A lone aspartate sits among lysines, arginines, a histidine and several hydrophobic residues at this site on NusG, the bacterial transcription termination/antitermination protein. Our binder is a nanobody.

Target sequence: MWYVIQVYTGKELEIAQQCRDRVADEGEDVFVPLAERWTKIRGERTLITSRLFPGYVFIETDKIEDFHKRLNRIYAMTKVLRTGDEMTPIQKEEEEYLRKLGGDEHVVRYSEGYIEGDKLVVTSGPLKDFEGNVKKVLRHKRLLVVEVPLLGRTVEVTVGMGVVERR

Starting nanobody: QVQLVESGGGLVQAGGSLRLSCAASGFTSSIYEMNWFRRAPGKEREFVAAIELDDDDTFYTDSVQGRFTISRDHAKNTVSLQMNSLRPEDTAVYYCAADVITDFRFVEYWGQGTRVTVSA

This is the structural model for those sequences.
């Protein structure tokens, strides 16, 4: 089951690594979902990765209460997200959605496609078969804005896209 | 549906300036990007400038970079193109276009165009 820890934005990778080193038991996983995106570095368009959900670290465990007790080993802000008094996992369909997008590495690779008529057609990449979740095509930034289900609501995230032409 | 009306075209001498305007009406809350395109006589339509309405980020084709400025009036759904240092090769019909999301569709609406003629 996947649980979410809220951390200060910018500390996700550091805290995830501390959790892997000092908190996670055998068979547990700690990860930060990432997305490839295009950016300019020194005037050159460069593919980088960024956090898909700023401020969130994900935990795969069957024993969340035991994991939570072990979080005391981390001397930084860590808050397991709850519903009421209970630490609740993300919904099963949310987990399945994110597994399809990020694969085993939890990285949403950039996609390629085009617009035909009024429809986005993804020809390669993780957004193939998820065209219906694309909110915006930011063709000049080489980004898509995608709706992703998380914690019972819809969150907009940005993911990388190649050059999108209208055909 | 979105409707677009361009204005401000005309005849101008090389080195001069012109300001185009595009007024949008209809379902304007679903517009996420406004564009200017142009078509010179005998040529294909080409991209000129764009503004993204969420953050006002702007984009220009290389040949107009530094000479043209796209901007918008946040109150009126009006987009303008300030064209400075005009050259004869800027002569074209200029079109406003709006990218809209409607029911999971990526629709692009076009205005009728406004003619710009730059004389030597």
């Amino acid at each position: 089951m996947w649980y979410v820890i809220q951390v200060y934005t910018g500390k996700e990778l550091e805290i995830a690594q501390q959790c892997r080193d000092r908190v996670a038991d055998e068979g547990e996983d700690v990860f930060v979902p990432l997305a490839e995106r295009w950016t300019k570095i020194r005037g050159e368009r460069t593919l980088i990765t960024s956090r898909l959900f700023p401020g969130y670290v994900f935990i795969e465990t069957d024993k969340i209460e035991d994991f939570h007790k072990r979080l005391n080993r981390i001397y930084a802000m860590t808050k397991v997200l709850r519903t009421g008094d209970e630490m609740t996992p993300i919904q099963k369909e949310e987990e399945e959605y994110l597994r399809k997008l990020g694969g085993d590495e939890h990285v949403v690779r950039y996609s390629e496609g085009y617009i035909e008529g009024d429809k986005l057609v993804v020809t390669s990449g993780p957004l193939k078969d998820f065209e219906g979740n694309v909110k915006k095509v930011l063709r000049h930034k080489r980004l898509l804005v995608v709706e992703v289900p998380l914690l019972g609501r819809t969150v907009e995230v940005t993911v990388g896209m190649g050059v999108v032409e209208r055909r | 549906q979105v409707q677009l009306v361009e204005s401000g075209g005309g005849l101008v001498q090389a080195g001069g300036s012109l300001r185009l305007s595009c007024a949008a009406s209809g379902f304007t809350s679903s517009i996420y990007e406004m564009n200017w395109f142009r078509r010179a006589p005998g040529k294909e339509r080409e991209f000129v400038a764009a503004i993204e309405l969420d953050d006002d980020d702007t984009f220009y084709t290389d040949s107009v970079q530094g000479r043209f400025t796209i901007s918008r009036d946040h109150a009126k759904n009006t987009v303008s193109l300030q064209m400075n240092s005009l050259r004869p090769e800027d002569t074209a019909v200029y079109y406003c276009a709006a990218d809209v999301i409607t029911d999971f569709r990526f629709v692009e609406y076009w205005g009728q165009g406004t003619r710009v003629t730059v004389s030597a």

Every structure and binding effect here comes from computation, not measurement. Numbering runs sequentially along each chain, not by an antibody scheme. All mutations are in the binder, and each variant is made from and compared with the baseline, the best design so far.

## Variant 1

Is p.Phe104Gly a gain-of-affinity mutation?

Prediction: Yes, computed affinity improves. In CDR3, Phe104 only grazes target Gly132, and glycine only grazes target Asp118. Binder Phe106, however, gains contact with target Ile115, so removing the ring may let the loop settle. This becomes the baseline.

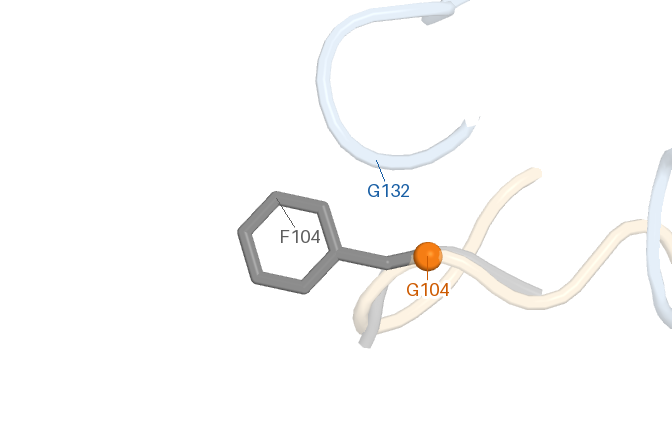
p.Phe104Gly near target Gly132, with the old side chain gray, the new one orange and target residues blue. Here and below, any dashes link polar atoms that lie close in one sampled model; a bond that most other predictions lack is treated as absent in the text.

## Variant 2

Would I regret ordering p.Tyr32Glu, p.Ile101Tyr and p.Gly104His together?

Prediction: Probably; modelled binding gets worse. Tyr101 and His104 add contacts, but CDR1 position 32 loses target Leu138 and a hydrogen bond to the Val137 backbone, while binder Phe106 leaves target Leu120 and Val134. No single mutation can be blamed.

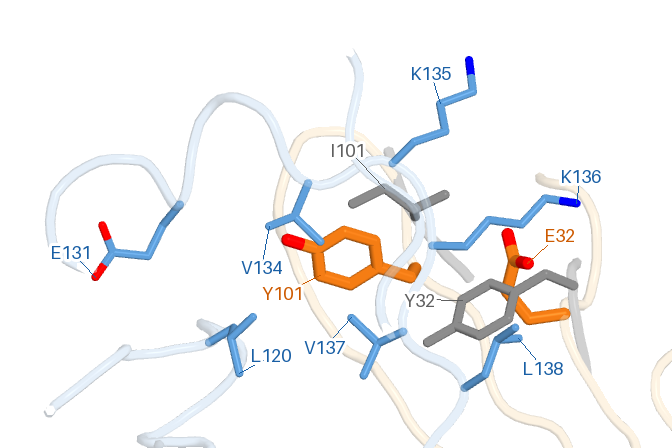
p.Ile101Tyr and p.Tyr32Glu along target Val134 to Leu138.

## Variant 3

Does p.Tyr32Val weaken the interaction?

Prediction: Yes, the computed interaction is far weaker, with no reliable placement on NusG. Tyr32 rests against target Lys136 and Leu138 and hydrogen-bonds to the Val137 backbone. Valine, short and without a hydroxyl, probably cannot do both jobs.

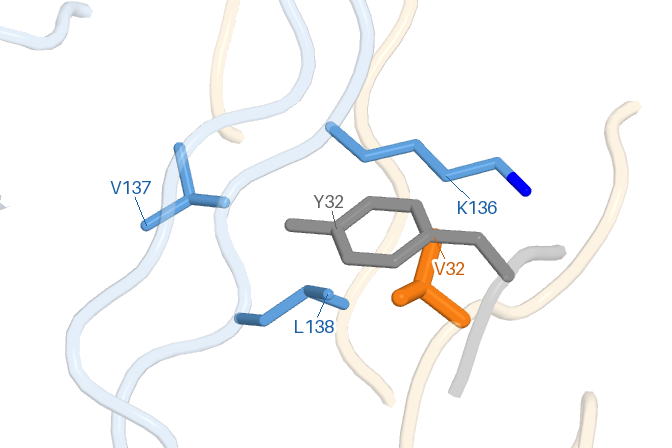
p.Tyr32Val beside target Lys136, Val137 and Leu138.

## Variant 4

Good or bad for binding: p.Tyr32Ala, p.Asp57Ser and p.Arg105Glu?

Prediction: Very bad, and the modelled complex is uncertain. Tyr32's ring disappears, as do the charges behind two salt bridges: binder Asp57 to target Lys141, and binder Arg105 to target Asp118. Any of these losses could contribute.

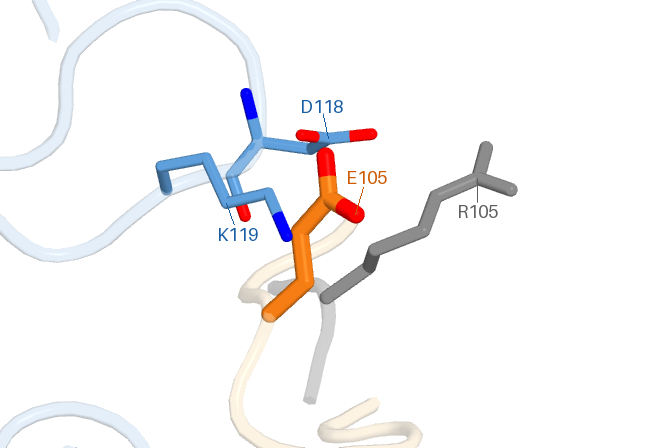
p.Arg105Glu laid onto the baseline's pose, near target Asp118 and Lys119.

## Variant 5

What's the verdict on p.Phe106Tyr?

Prediction: Unfavourable, with weaker binding expected. CDR3's Phe106 nestles among target Ile115, Leu120 and Val134 to Val137, while its backbone hydrogen-bonds to target Asp118 and Arg166. Tyrosine keeps only the Ile115 and Val137 contacts, suggesting that this largely hydrophobic pocket accommodates even one hydroxyl poorly.

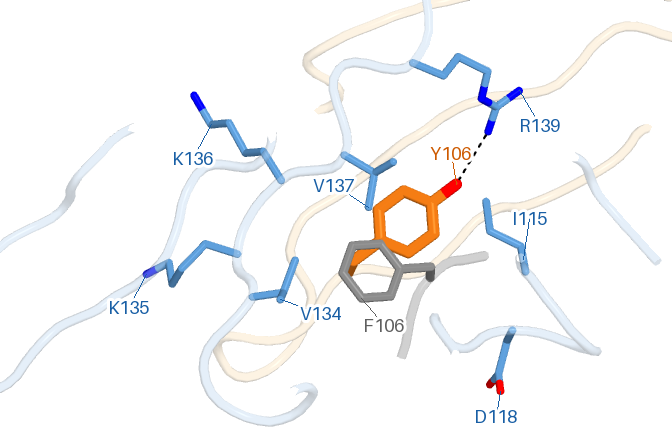
p.Phe106Tyr among target Ile115, Asp118 and Val134 to Val137.

## Variant 6

How does the p.Phe106Asp variant bind compared with the baseline?

Prediction: Far more weakly in the model, which finds no convincing complex. Aspartate gives up the ring's hydrophobic contacts and would presumably bury a charge in their place.

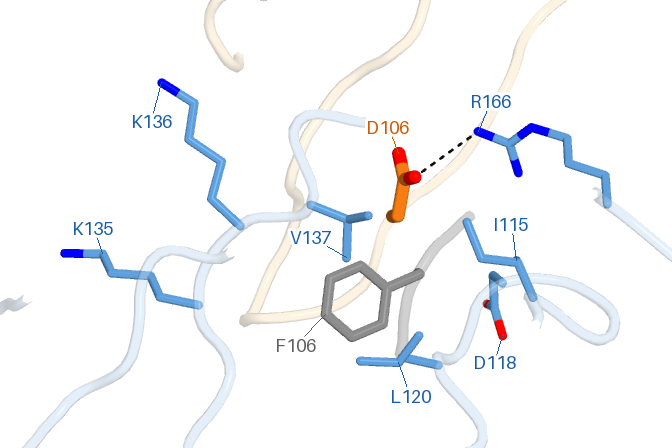
p.Phe106Asp among target Ile115, Asp118, Leu120 and Val137.

## Variant 7

Do p.Glu52Ala, p.Phe106Arg and p.Glu108Tyr together gain affinity?

Prediction: No, computed affinity falls sharply, and no dependable structure emerges. Besides charging position 106, the combination removes Glu52's salt bridge to target Lys141 and Glu108's to target Arg139 and Arg166. Their separate costs are unknown.

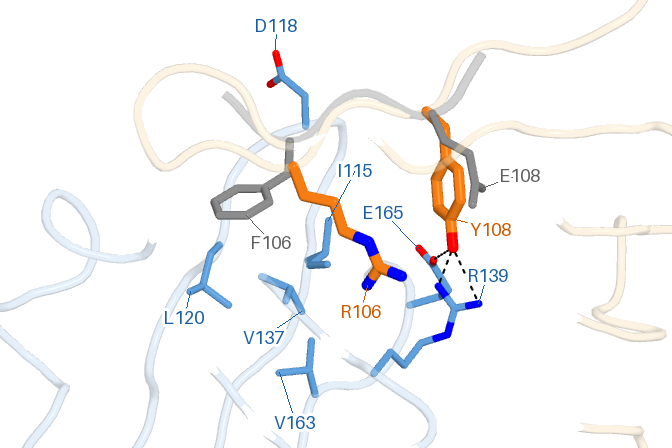
p.Phe106Arg and p.Glu108Tyr near target Ile115, Leu120, Val137 and Arg139.

## Variant 8

Is p.Glu33Asp something I'd regret ordering?

Prediction: Probably; predicted binding worsens. CDR1's Glu33 forms a salt bridge with target Arg139, whereas aspartate, one carbon shorter, merely brushes target Val137. Neighbouring binder Tyr32 also loses its hydrogen bond, so the cost may be partly indirect.

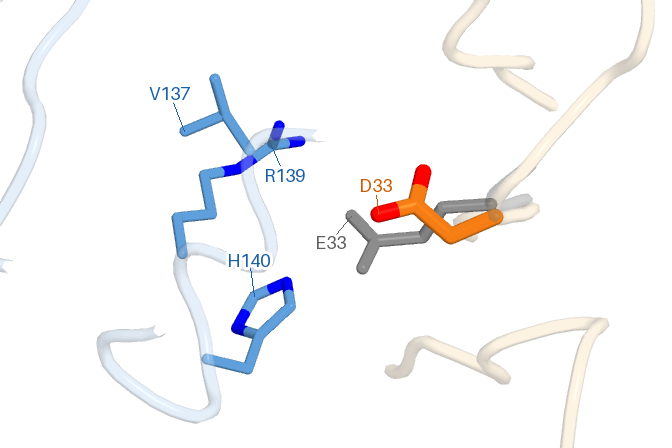
p.Glu33Asp beside target Val137, Arg139 and His140.

## Variant 9

Does p.Arg105Asp weaken the interaction?

Prediction: Yes, greatly, and the modelled binder finds no settled position. Arg105 in CDR3 lies against target Asp118, the lone aspartate, and pairs with its charge. Reversing the sign probably turns attraction into repulsion.

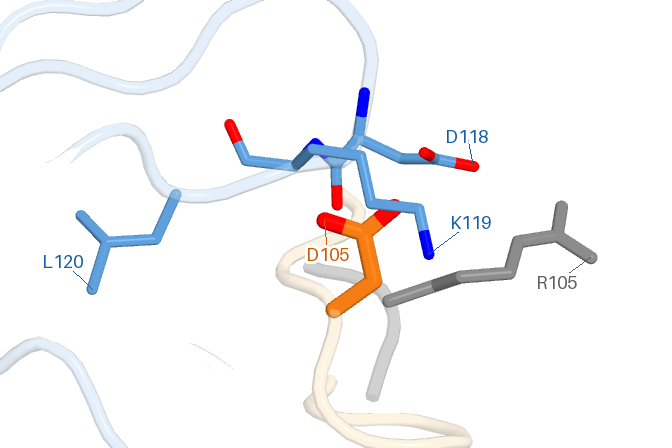
p.Arg105Asp laid onto the baseline's pose, near target Asp118, Lys119 and Leu120.

## Variant 10

Good or bad for binding: p.Asp99Arg?

Prediction: Very bad, with no trustworthy computed complex. Asp99 in CDR3 forms salt bridges with target Arg139 and Arg166. A third arginine there would likely crowd and repel both.

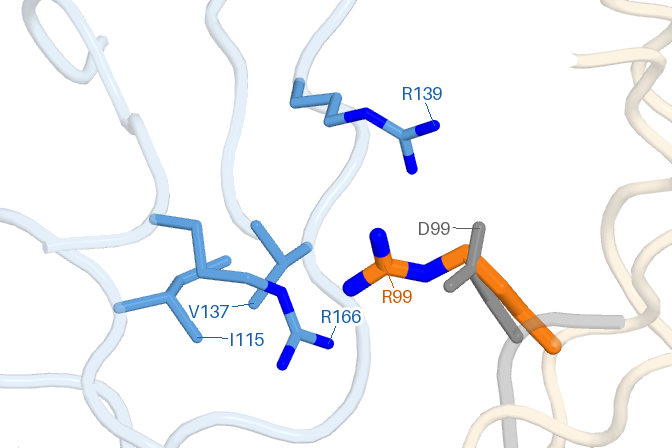
p.Asp99Arg near target Arg139 and Arg166.

## Variant 11

What's the verdict on p.Asp99Gln?

Prediction: Neutral. Expected binding is about the same, so the baseline stays. Glutamine trades both salt bridges for a hydrogen bond to target Arg166, and binder Glu33 loses its bridge to target Arg139. A neutral polar group apparently suffices at position 99.

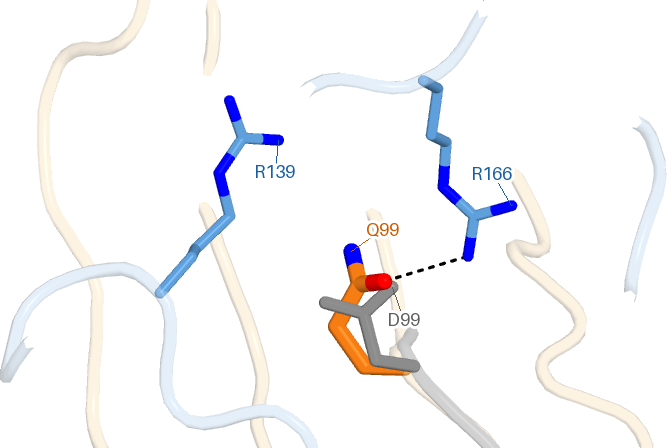
p.Asp99Gln beside target Arg139 and Arg166.

## Variant 12

How does the p.Ile101Pro variant bind compared with the baseline?

Prediction: More tightly in the model, making it the new baseline. Ile101 only skims target Val134 and Lys135, while proline sits against target Lys136 and may stiffen CDR3. The gain comes despite binder Asp57 losing its salt bridge to target Lys141.

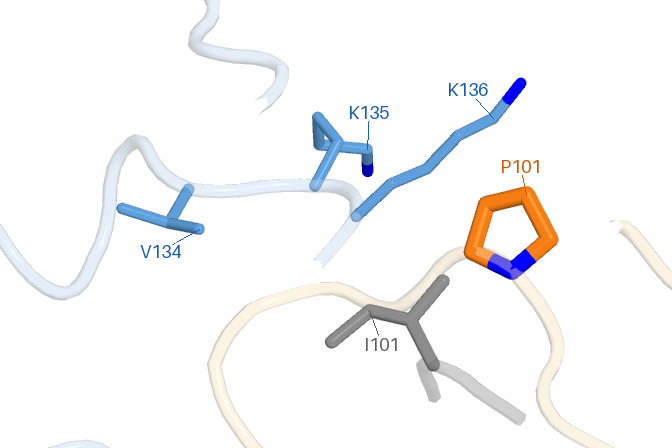
p.Ile101Pro beside target Val134, Lys135 and Lys136.

## Variant 13

Do p.Pro101Asp, p.Phe106Lys and p.Glu108Trp together raise affinity?

Prediction: No, predicted affinity drops steeply, leaving the placement in doubt. Gone together are the proline against target Lys136, the ring in the hydrophobic pocket and the glutamate pairing with target Arg139 and Arg166.

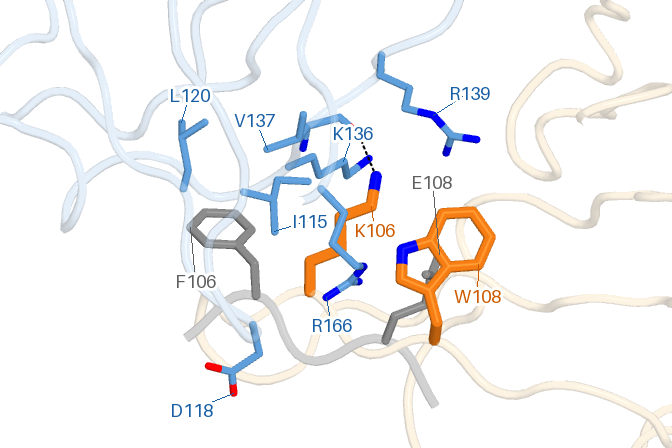
p.Phe106Lys and p.Glu108Trp near target Ile115, Leu120, Arg139 and Arg166.

## Variant 14

Would I regret ordering p.Arg105Tyr?

Prediction: Probably; computed binding gets far worse, with no clear docking position. Tyrosine is large but cannot form arginine's salt bridge with target Asp118. Together with p.Arg105Asp, this suggests that the positive charge matters.

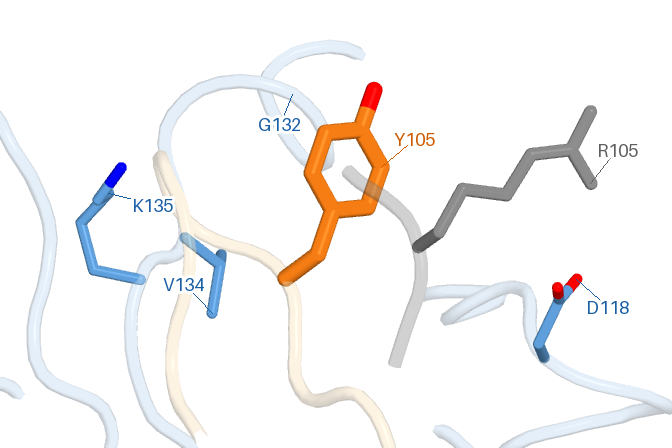
p.Arg105Tyr laid onto the baseline's pose, near target Asp118, Gly132, Val134 and Lys135.

## Variant 15

Do p.Phe59Glu, p.Asp103Glu and p.Arg105Lys weaken the interaction?

Prediction: Yes, severely, and the modelled arrangement is unreliable. In the baseline, CDR2's Phe59 leans on target His140 and Lys141, while binder Asp103 and Arg105 pair with target Lys135 and Asp118 respectively. Losing the ring is the largest chemical change, but the two charge-preserving mutations alter reach and may also matter.

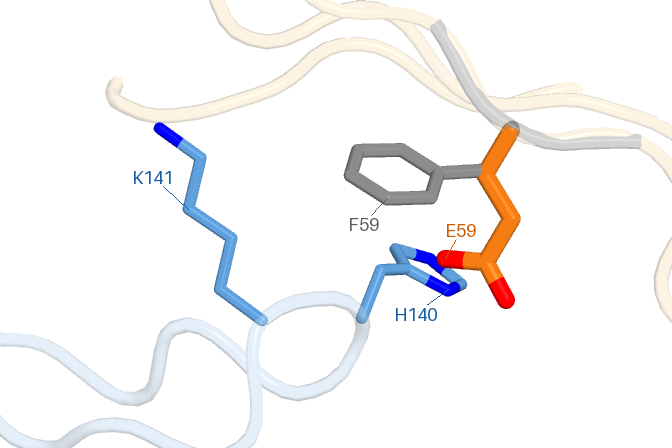
p.Phe59Glu laid onto the baseline's pose, beside target His140 and Lys141.

## Variant 16

Good or bad for binding: p.Ala50Leu, p.Asp99Trp and p.Thr102Phe?

Prediction: Very bad; no credible complex is computed. Binder Ala50 touches target His140, Asp99 pairs with the two target arginines, and Thr102 makes backbone hydrogen bonds with target Lys135. All three replacements are bulkier, so crowding is a plausible cause.

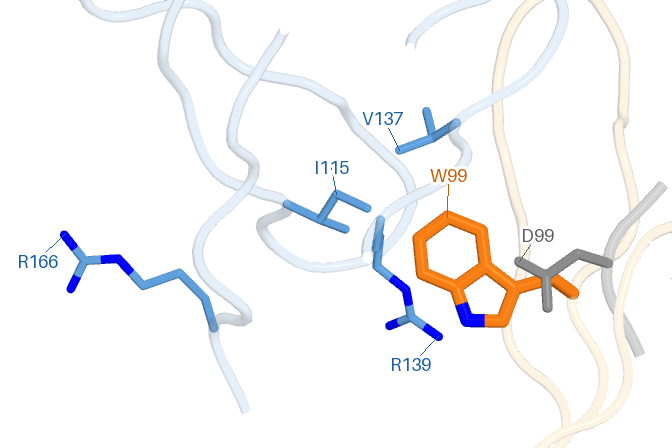
p.Asp99Trp near target Ile115, Val137, Arg139 and Arg166.

## Variant 17

What's the verdict on p.Ser29Phe, p.Glu52Asp and p.Pro101Asn?

Prediction: Favourable: modelled binding improves, and all three enter the baseline. CDR2 position 52 exchanges contact with target Lys141 for a salt bridge to Lys136. Position 101 swaps contact with target Lys136 for a hydrogen bond to the Lys135 backbone. Position 29 has no lasting contact before or after.

Elsewhere, binder Phe37 meets target His140, and binder Asp57 and Asp62 gain bridges to target Lys141 and Lys40 respectively, while binder Asn35, Ala50 and Asp55 lose contacts. The credit belongs to the combination.

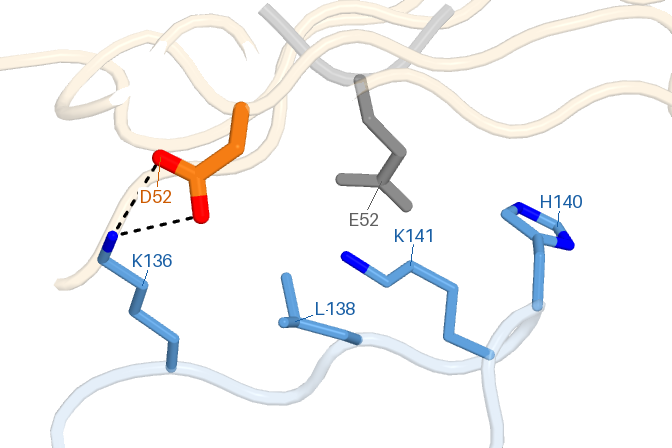
p.Glu52Asp near target Lys136, Leu138, His140 and Lys141.

## Variant 18

How does the p.Asp57Glu variant bind compared with the baseline?

Prediction: It is expected to bind more weakly, so Asp57 stays. Glutamate keeps the salt bridge to target Lys141 and also lies against it. Although other contacts form around target His140 and Lys141, binder Phe37 leaves His140, and binder Asp52 and Asp62 lose their bridges. The extra carbon may shift how the nanobody sits.

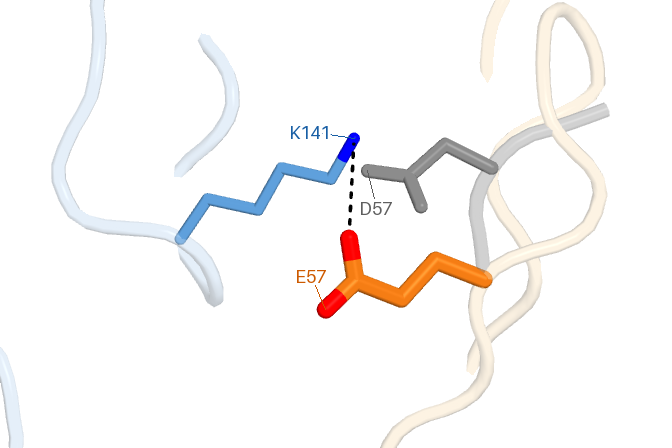
p.Asp57Glu beside target Lys141.

## The resulting design

The best design is variant 17, which carries p.Ser29Phe, p.Glu52Asp, p.Ile101Asn and p.Phe104Gly relative to the start. It is predicted to bind far better than the starting nanobody, with a confidently modelled interface.

Final sequence: QVQLVESGGGLVQAGGSLRLSCAASGFTFSIYEMNWFRRAPGKEREFVAAIDLDDDDTFYTDSVQGRFTISRDHAKNTVSLQMNSLRPEDTAVYYCAADVNTDGRFVEYWGQGTRVTVSA

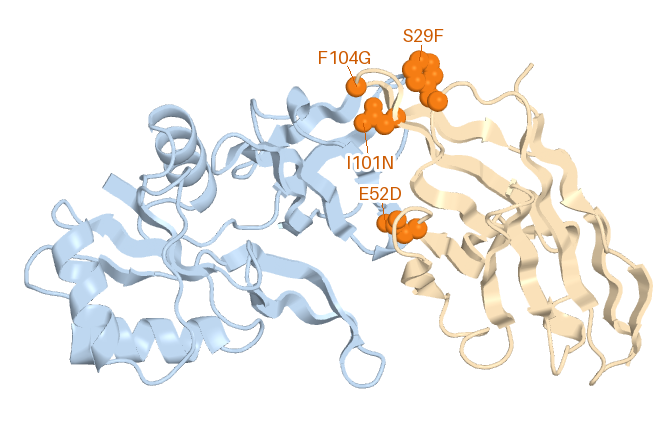
The whole final complex, with NusG pale blue, the binder pale orange and side chains that differ from the start as orange spheres.

What does NusG want from a binder? The predictions favour three anchors: phenylalanine at 106 in the hydrophobic pocket, arginine at 105 against target Asp118, and tyrosine at 32 along target Lys136 to Leu138.

Around these, they favour acids facing the target's basic residues: aspartates at binder positions 52, 54, 57 and 62, and glutamate at 108, though of these only 57 is varied alone. Length matters, with aspartate preferred at 57 and glutamate at 33, while 99 accepts aspartate or glutamine. Binder phenylalanines 37, 47 and 59 gather around target His140. CDR3 fares well with glycine at 104 and, at 101, proline or, in combination, asparagine.

The predictions argue against a hydroxyl or charge at 106, a small residue at 32, losing the positive charge at 105, and placing arginine at 99 beside the target's own arginines.